Interviewer: The target is D-aminoacyl-tRNA deacylase from ticks (Ixodoidea): MRAVIQRVRSAAVHVDGRLISSIGRGLCVLIGIHRDDTEDDIDYIVRKILNLKLFDDDAGKRWKLSVRELQFEVLCVSQFTLYGTLKGNKPDFHLAMEGDRSKQFYERFLHKIRTEHKEDFVKNGEFGALMQVDIQNDGPVTLEIESSAFRKAVPLPQERGEPDGGAADNSVP

The starting minibinder is: GPKETYKELKKMVKKALKMDDKDFLKAYPKAEKKHYKTLDEINELADEADDDDYELLGALEMLEGRTYYAFRDARRRYMRLQQ

In silico complex, binder last:
Amino acid sequence: MRAVIQRVRSAAVHVDGRLISSIGRGLCVLIGIHRDDTEDDIDYIVRKILNLKLFDDDAGKRWKLSVRELQFEVLCVSQFTLYGTLKGNKPDFHLAMEGDRSKQFYERFLHKIRTEHKEDFVKNGEFGALMQVDIQNDGPVTLEIESSAFRKAVPLPQERGEPDGGAADNSVP
Amino acid sequence: GPKETYKELKKMVKKALKMDDKDFLKAYPKAEKKHYKTLDEINELADEADDDDYELLGALEMLEGRTYYAFRDARRRYMRLQQ
């Protein structure tokens, strides 16, 4: 599961000239769903979106507060093209989760992030529509995150119960 | 700390996965609570860490990945039983 996270002063989604949704200050998040994604990927991406320190504190110090701590809005937009791979100049999307499956998976993602944040603070686009997405990036600040990182970076744990992380593991309380 | 809650989570999941479906469903809520407690403790330490404490921040990232891995099979079984 991939997310492109942009810090915004505002964002909006239109379809055929009609406003579908809008937010003020917060995050605009493009969501790509991998064909092999599960509930673990949803949980990881939701927790990262809501807990990343992308906002200034009251003293103007950068990278101190999350969207959750500020109770700012999140606009989520489904974007399967985040799993585009290139064959020459042609995109290929075979890694993206298929149509109806991805719609149901995306609805579970929306439910999770609305539960962890607030229902009224999470807006959506229109899944599968041709959308016009207005993004007033504030900074700019743009991050790319991927849930597959937690699967690839995990060494096999020792069965006798001690975590293995080499010297770095000794620094964790 | 999160290292200890992670070890407890691993034990709870290993035990729960040996249970039959009825006993597993009774044990799952406690394992899920431990999973999120471990993740919350990791986040708290990451938030308090000095920005240049790369060893601690790197170790916390590794422990986060292990925490998701440790709970994966329990969540998969639970989701299957809810269908």

Designer: Every structure and binding outcome here is predicted, not measured.

Interviewer: The first candidate is Leu56→Phe + Tyr69→Asp. Binder Leu56 rests against target Val172, and Tyr69 grazes target Leu156. Is it predicted to improve on the start?

Designer: No, it is a step backward. Asp69 meets target Lys152, but the binder shifts, Phe56 finds no stable partner, and packing on target Val172 and Pro173 is lost, which may explain the decline.

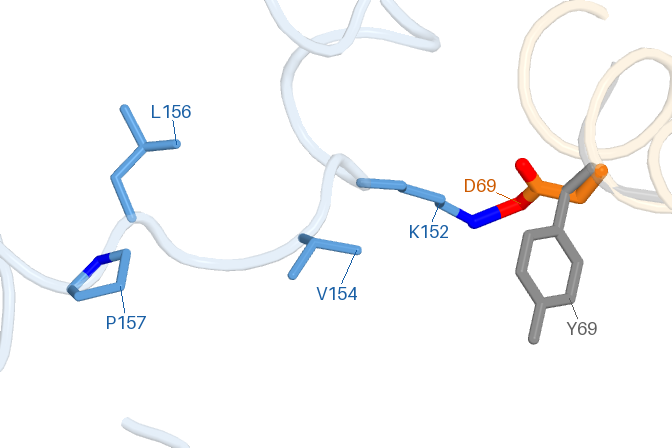
Tyr69→Asp near target Lys152 and Leu156, with the old side chain gray, the new one orange and target residues blue. Dashes in these pictures mark polar contacts in a single prediction; the text goes by what most predictions agree on, which may be fewer bonds.

Interviewer: Binder Tyr68 hydrogen-bonds to target Asp43 and lies against target Tyr44 and Phe150. Does Tyr68→Trp + Tyr69→Glu lose affinity?

Designer: Yes, predicted affinity falls sharply. No reliable binding arrangement emerges, so contacts cannot tell us why.

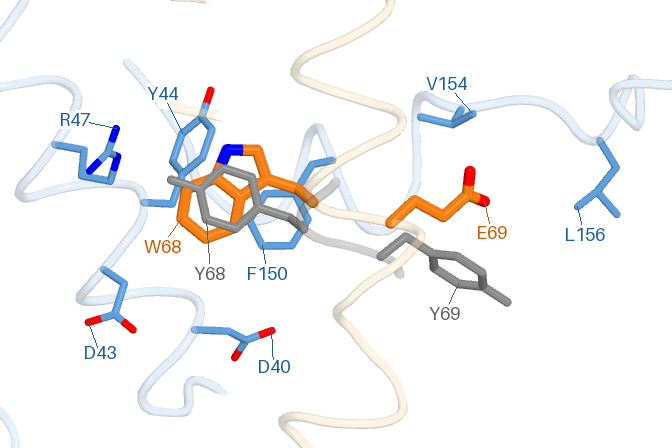
Tyr68→Trp + Tyr69→Glu near target Asp43, Tyr44 and Phe150.

Interviewer: Binder Lys7 brushes target Glu162, and Leu39 leans on target Arg47. How does Lys7→Tyr + Leu39→Phe change affinity?

Designer: It is expected to lower it greatly. The complex is too uncertain to blame either replacement.

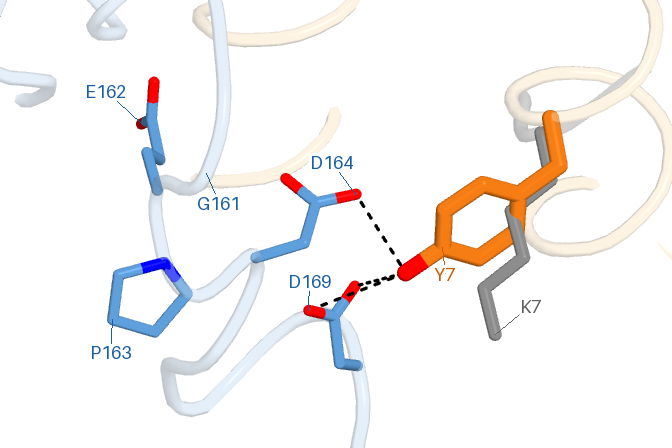
Lys7→Tyr near target Glu162 and Pro163.

Interviewer: Binder Asn43 lightly touches target Arg47 and Asn51. Is Lys7→Asn + Asn43→Ala tolerated?

Designer: No, predicted affinity drops. Asn7 has no lasting contact and Ala43 still skims target Arg47, while binder Lys10 gains a salt bridge to target Glu162. These changes don't readily explain the loss.

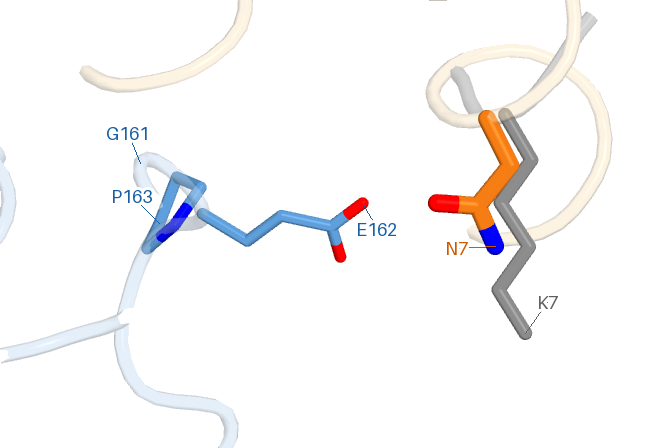
Lys7→Asn beside target Gly161, Glu162 and Pro163.

Interviewer: On helix 3, binder Met62 and Arg72 only just reach target Ala153 and Asp40, respectively. Is Met62→Ser + Arg72→His a predicted improvement?

Designer: Yes, and it becomes the parent sequence. Ser62 remains marginal, His72 hydrogen-bonds to target Asp40, and binder Lys3 gains hydrogen bonds to the target backbone at Asp169 and Pro173. Those bonds may help, though neither replacement can be credited alone.

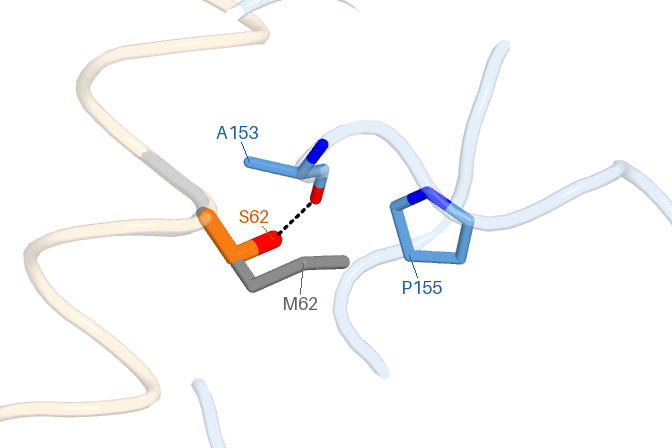
Met62→Ser near target Ala153 and Pro155.

Interviewer: Binder Asp40 forms a salt bridge with target Arg47, and Leu56 sits on target Val172. Does Asp40→Glu + Leu56→Glu cost affinity?

Designer: Yes, heavily in the prediction, which cannot place the binder with confidence. A charge probably suits the nonpolar valine poorly.

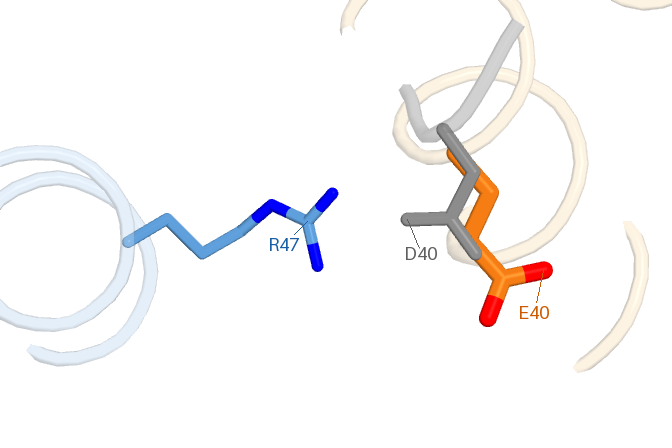
Binder Asp40→Glu beside target Arg47.

Interviewer: Near Leu56 on helix 3, binder Ala59 nestles against target Ala168. What does Leu56→Pro + Ala59→Gln do to affinity?

Designer: It lowers the computed affinity. The binder moves, neither new residue holds a contact, and the Lys3 hydrogen bonds disappear. Proline may disturb the helix as well as removing leucine's packing.

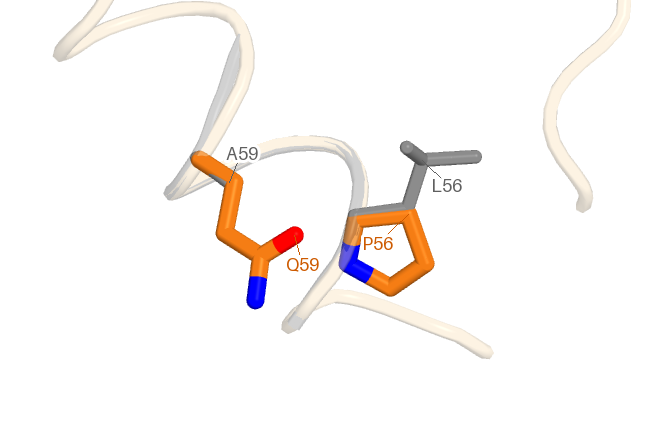
Leu56→Pro + Ala59→Gln, with the old binder overlaid on the new pose.

Interviewer: Asn43→Asp + Tyr68→Trp alters the light contact with target Arg47 and the ring bonded to target Asp43. Is it tolerated?

Designer: No, modelled affinity is lost. Binder Asp43 gains a salt bridge to target Arg47, and Trp68 keeps the packing without the hydrogen bond. Binder Tyr36 also loses its bond to target Lys112, so the bulkier ring may unsettle its neighbors.

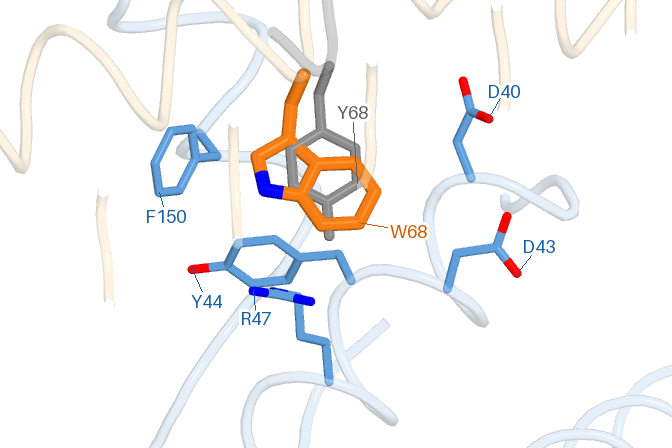
Tyr68→Trp among target Asp43, Tyr44 and Phe150.

Interviewer: On helix 2, binder His35 grazes target Asp43, while Tyr36 hydrogen-bonds to target Asp43 and Lys112. Is His35→Asp + Tyr36→Trp predicted to beat the parent sequence?

Designer: No, it is a large step backward, with no dependable complex. Losing the hydroxyl and putting one acid near another could both hurt.

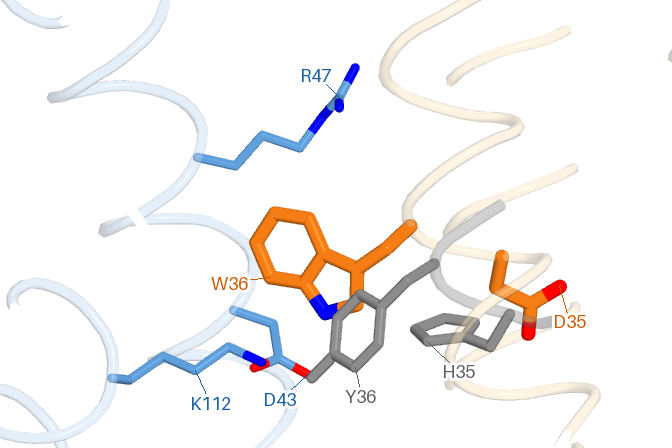
His35→Asp + Tyr36→Trp near target Asp43, Arg47 and Lys112.

Interviewer: Binder Ser62 skims target Ala153, while Arg66 pairs with target Asp169 and lies along target Val154 and Pro163. Does Ser62→Gly + Arg66→Ala lose affinity?

Designer: No, predicted affinity is roughly preserved, and the parent sequence stays. Gly62 makes no stable contact and Ala66 hardly reaches target Val154, suggesting that the salt bridge adds little.

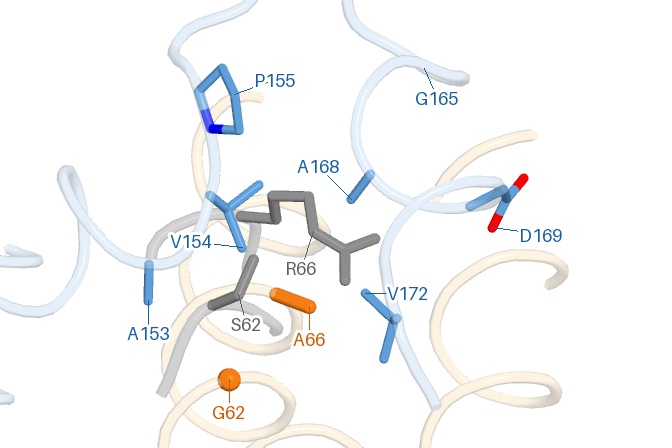
Ser62→Gly + Arg66→Ala near target Ala153, Val154 and Asp169.

Interviewer: Binder Glu55 brushes target Ala168 and Ser171, as Leu63 does target Val172. How does Glu55→Asp + Leu63→Ser affect affinity?

Designer: It is predicted to lower it steeply, leaving the binder's placement uncertain. Such faint contacts don't explain that, but both new residues favor helices less and might destabilize helix 3.

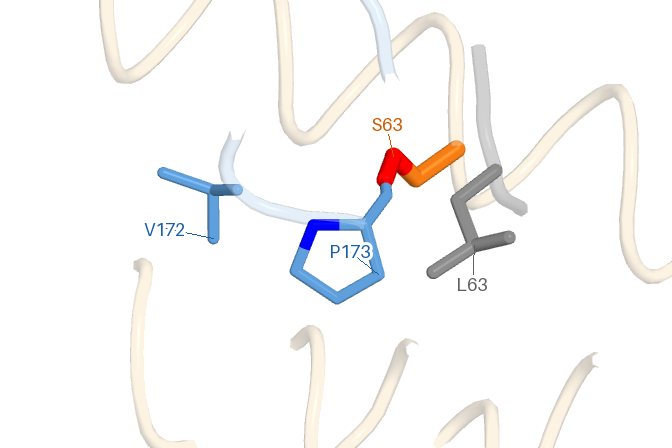
Leu63→Ser near target Val172 and Pro173.

Interviewer: Binder Asn43 still only grazes target Arg47 and Asn51, and Tyr69 now rests on target Pro163. Is Asn43→Asp + Tyr69→Met tolerated?

Designer: Yes, and predicted affinity even improves, so both carry forward. Binder Asp43 forms a salt bridge with target Arg47, and Met69 settles against target Phe150 and Arg151, although Tyr68 loses its hydrogen bond. Charge pairing and flexible nonpolar packing may both contribute.

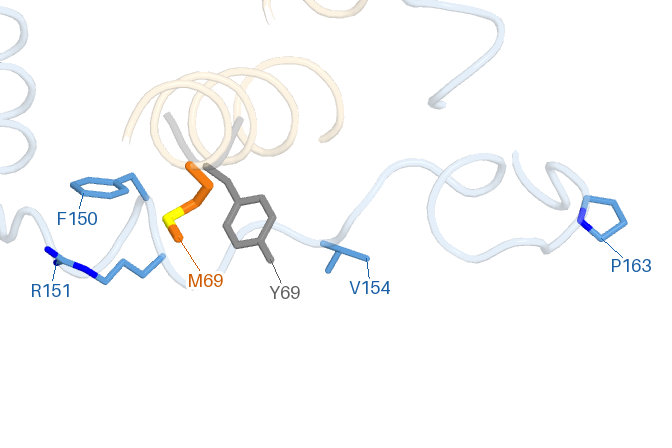
Tyr69→Met among target Phe150, Arg151, Val154 and Pro163.

Interviewer: Binder Glu64 pairs with target Lys48, and His72 bonds to target Asp40. Is Glu64→Arg + His72→Arg a predicted improvement?

Designer: No, it is roughly equal and is not kept. Arg64 and Arg72 sit near like charges, target Lys48 and Arg151. Binder Glu61 takes over the bridge to Lys48, perhaps compensating.

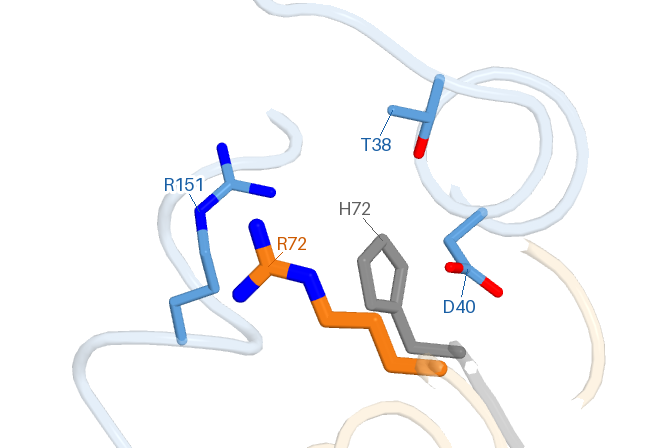
His72→Arg near target Thr38, Asp40 and Arg151.

Interviewer: Binder Tyr68 lies against target Asp43, Tyr44 and Phe150, and His72 retains its hydrogen bond. Does Tyr68→Arg + His72→Arg lose affinity?

Designer: No, it gains predicted affinity and becomes the parent sequence. Arg68 bridges to target Asp43 and keeps the aromatic contacts, despite nearby target Arg47. Arg72 rests on target Asp40, which gains a salt bridge from binder Arg76. Long, positive side chains seem to suit this acidic patch, though neither replacement is isolated.

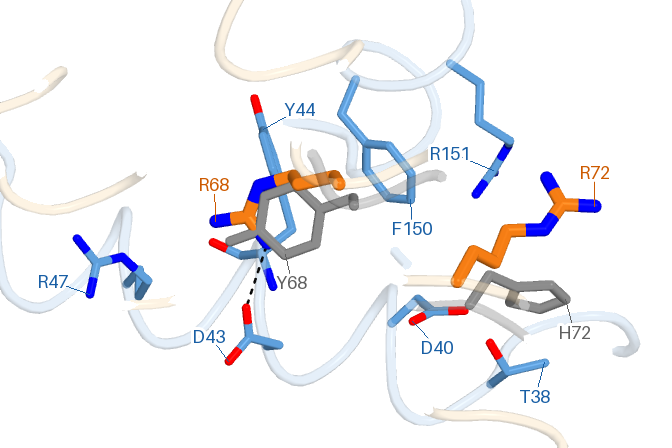
Tyr68→Arg + His72→Arg near target Asp40, Asp43, Tyr44 and Phe150.

Interviewer: Binder Ala59 meets target Ala168, and Met69 covers target Phe150, Arg151 and Val154. How does Ala59→Leu + Met69→Gln change affinity?

Designer: It is expected to lower it. Leu59 reaches target Val172, but binder Lys3 and Leu60 lose that contact, and Gln69 merely brushes target Phe150. Reduced nonpolar packing is a plausible cause.

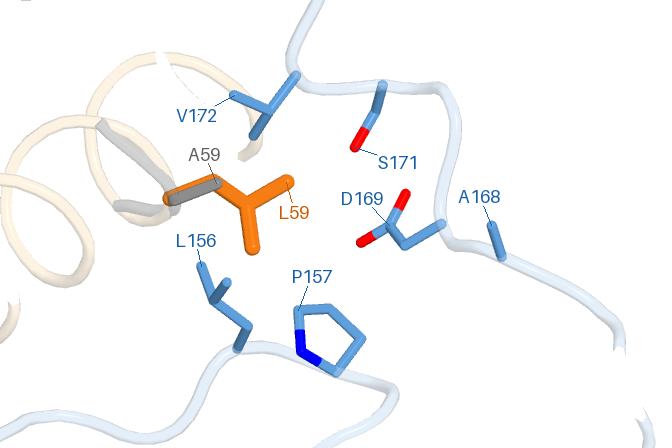
Ala59→Leu near target Ala168 and Val172.

Interviewer: On helix 2, binder Leu39 and Leu45 press against target Arg47 and Pro173, respectively. Is Leu39→Phe + Leu45→Ile tolerated?

Designer: No, computed affinity falls. Ile45 has no stable contact. Phe39 stays on target Arg47, which loses its bridges to binder Asp40 and Asp43 while gaining one to binder Glu64. Both sites may be sensitive to side-chain shape.

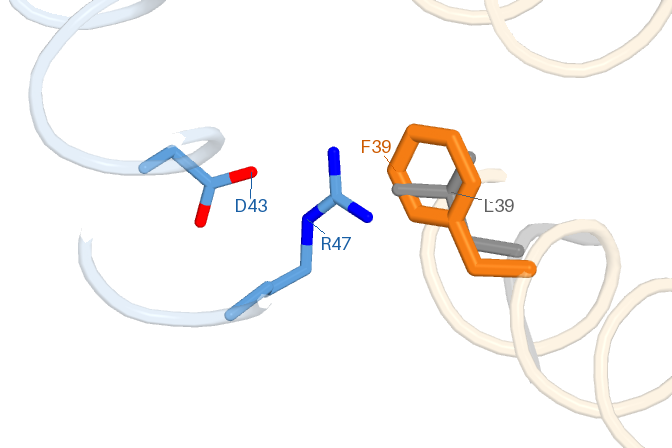
Leu39→Phe beside target Asp43 and Arg47.

Interviewer: Binder His35 skims target Asp43, and Ala59 sits on target Ala168. Is His35→Phe + Ala59→Glu predicted to improve on the parent sequence?

Designer: No, it is about equal and is not adopted. Phe35 remains peripheral, while Glu59 hydrogen-bonds to target Ser171 and touches target Val172. Binder Lys3 loses its contact with that valine, so the changes may cancel.

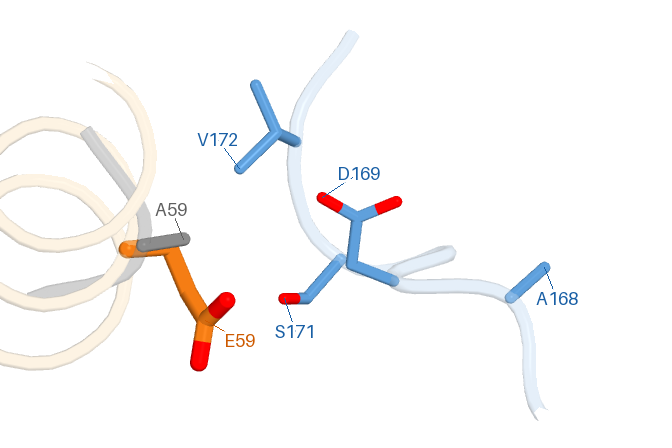
Ala59→Glu near target Ala168, Ser171 and Val172.

Interviewer: Which design is best overall?

Designer: The one with Asn43→Asp + Met62→Ser + Tyr68→Arg + Tyr69→Met, and position 72 back to arginine. It is predicted to bind far better than the start: GPKETYKELKKMVKKALKMDDKDFLKAYPKAEKKHYKTLDEIDELADEADDDDYELLGALESLEGRTRMAFRDARRRYMRLQQ

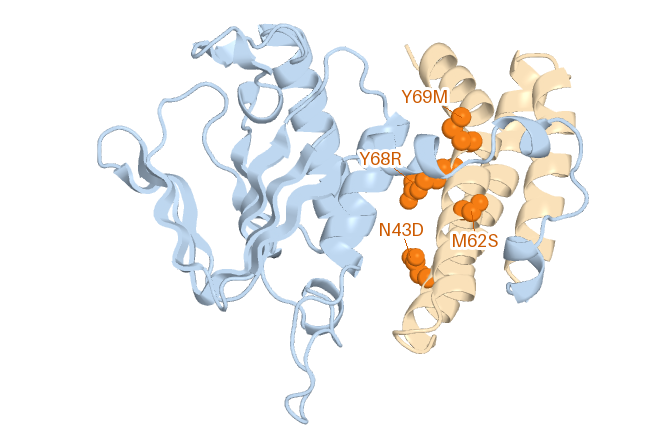
The final complex, with the target pale blue, the binder pale orange and side chains that differ from the start as orange spheres.

Interviewer: What does this target want from a binder?

Designer: The predictions favor matched charges alongside nonpolar packing, though paired replacements leave individual roles inferred. Binder arginines at 68, 72, 75 and 76 face target Glu39, Asp40 and Asp43. Binder aspartates at 40 and 43 pair with target Arg47, while binder Tyr36 links target Asp43 and Lys112.

For packing, they favor binder Met69 against target Phe150, Leu39 against target Arg47, and leucines at 45, 56 and 60 around target Val172 and Pro173. The salt bridges from binder positions 64 and 66 appear more dispensable.

They disfavor candidates with tryptophan at binder position 36 or 68, phenylalanine at 39, an acid or glutamine at 69, or a replacement for Leu56. Even binder Lys7 and Leu63 deserve caution: they hardly meet the target, yet every candidate replacing them loses predicted affinity.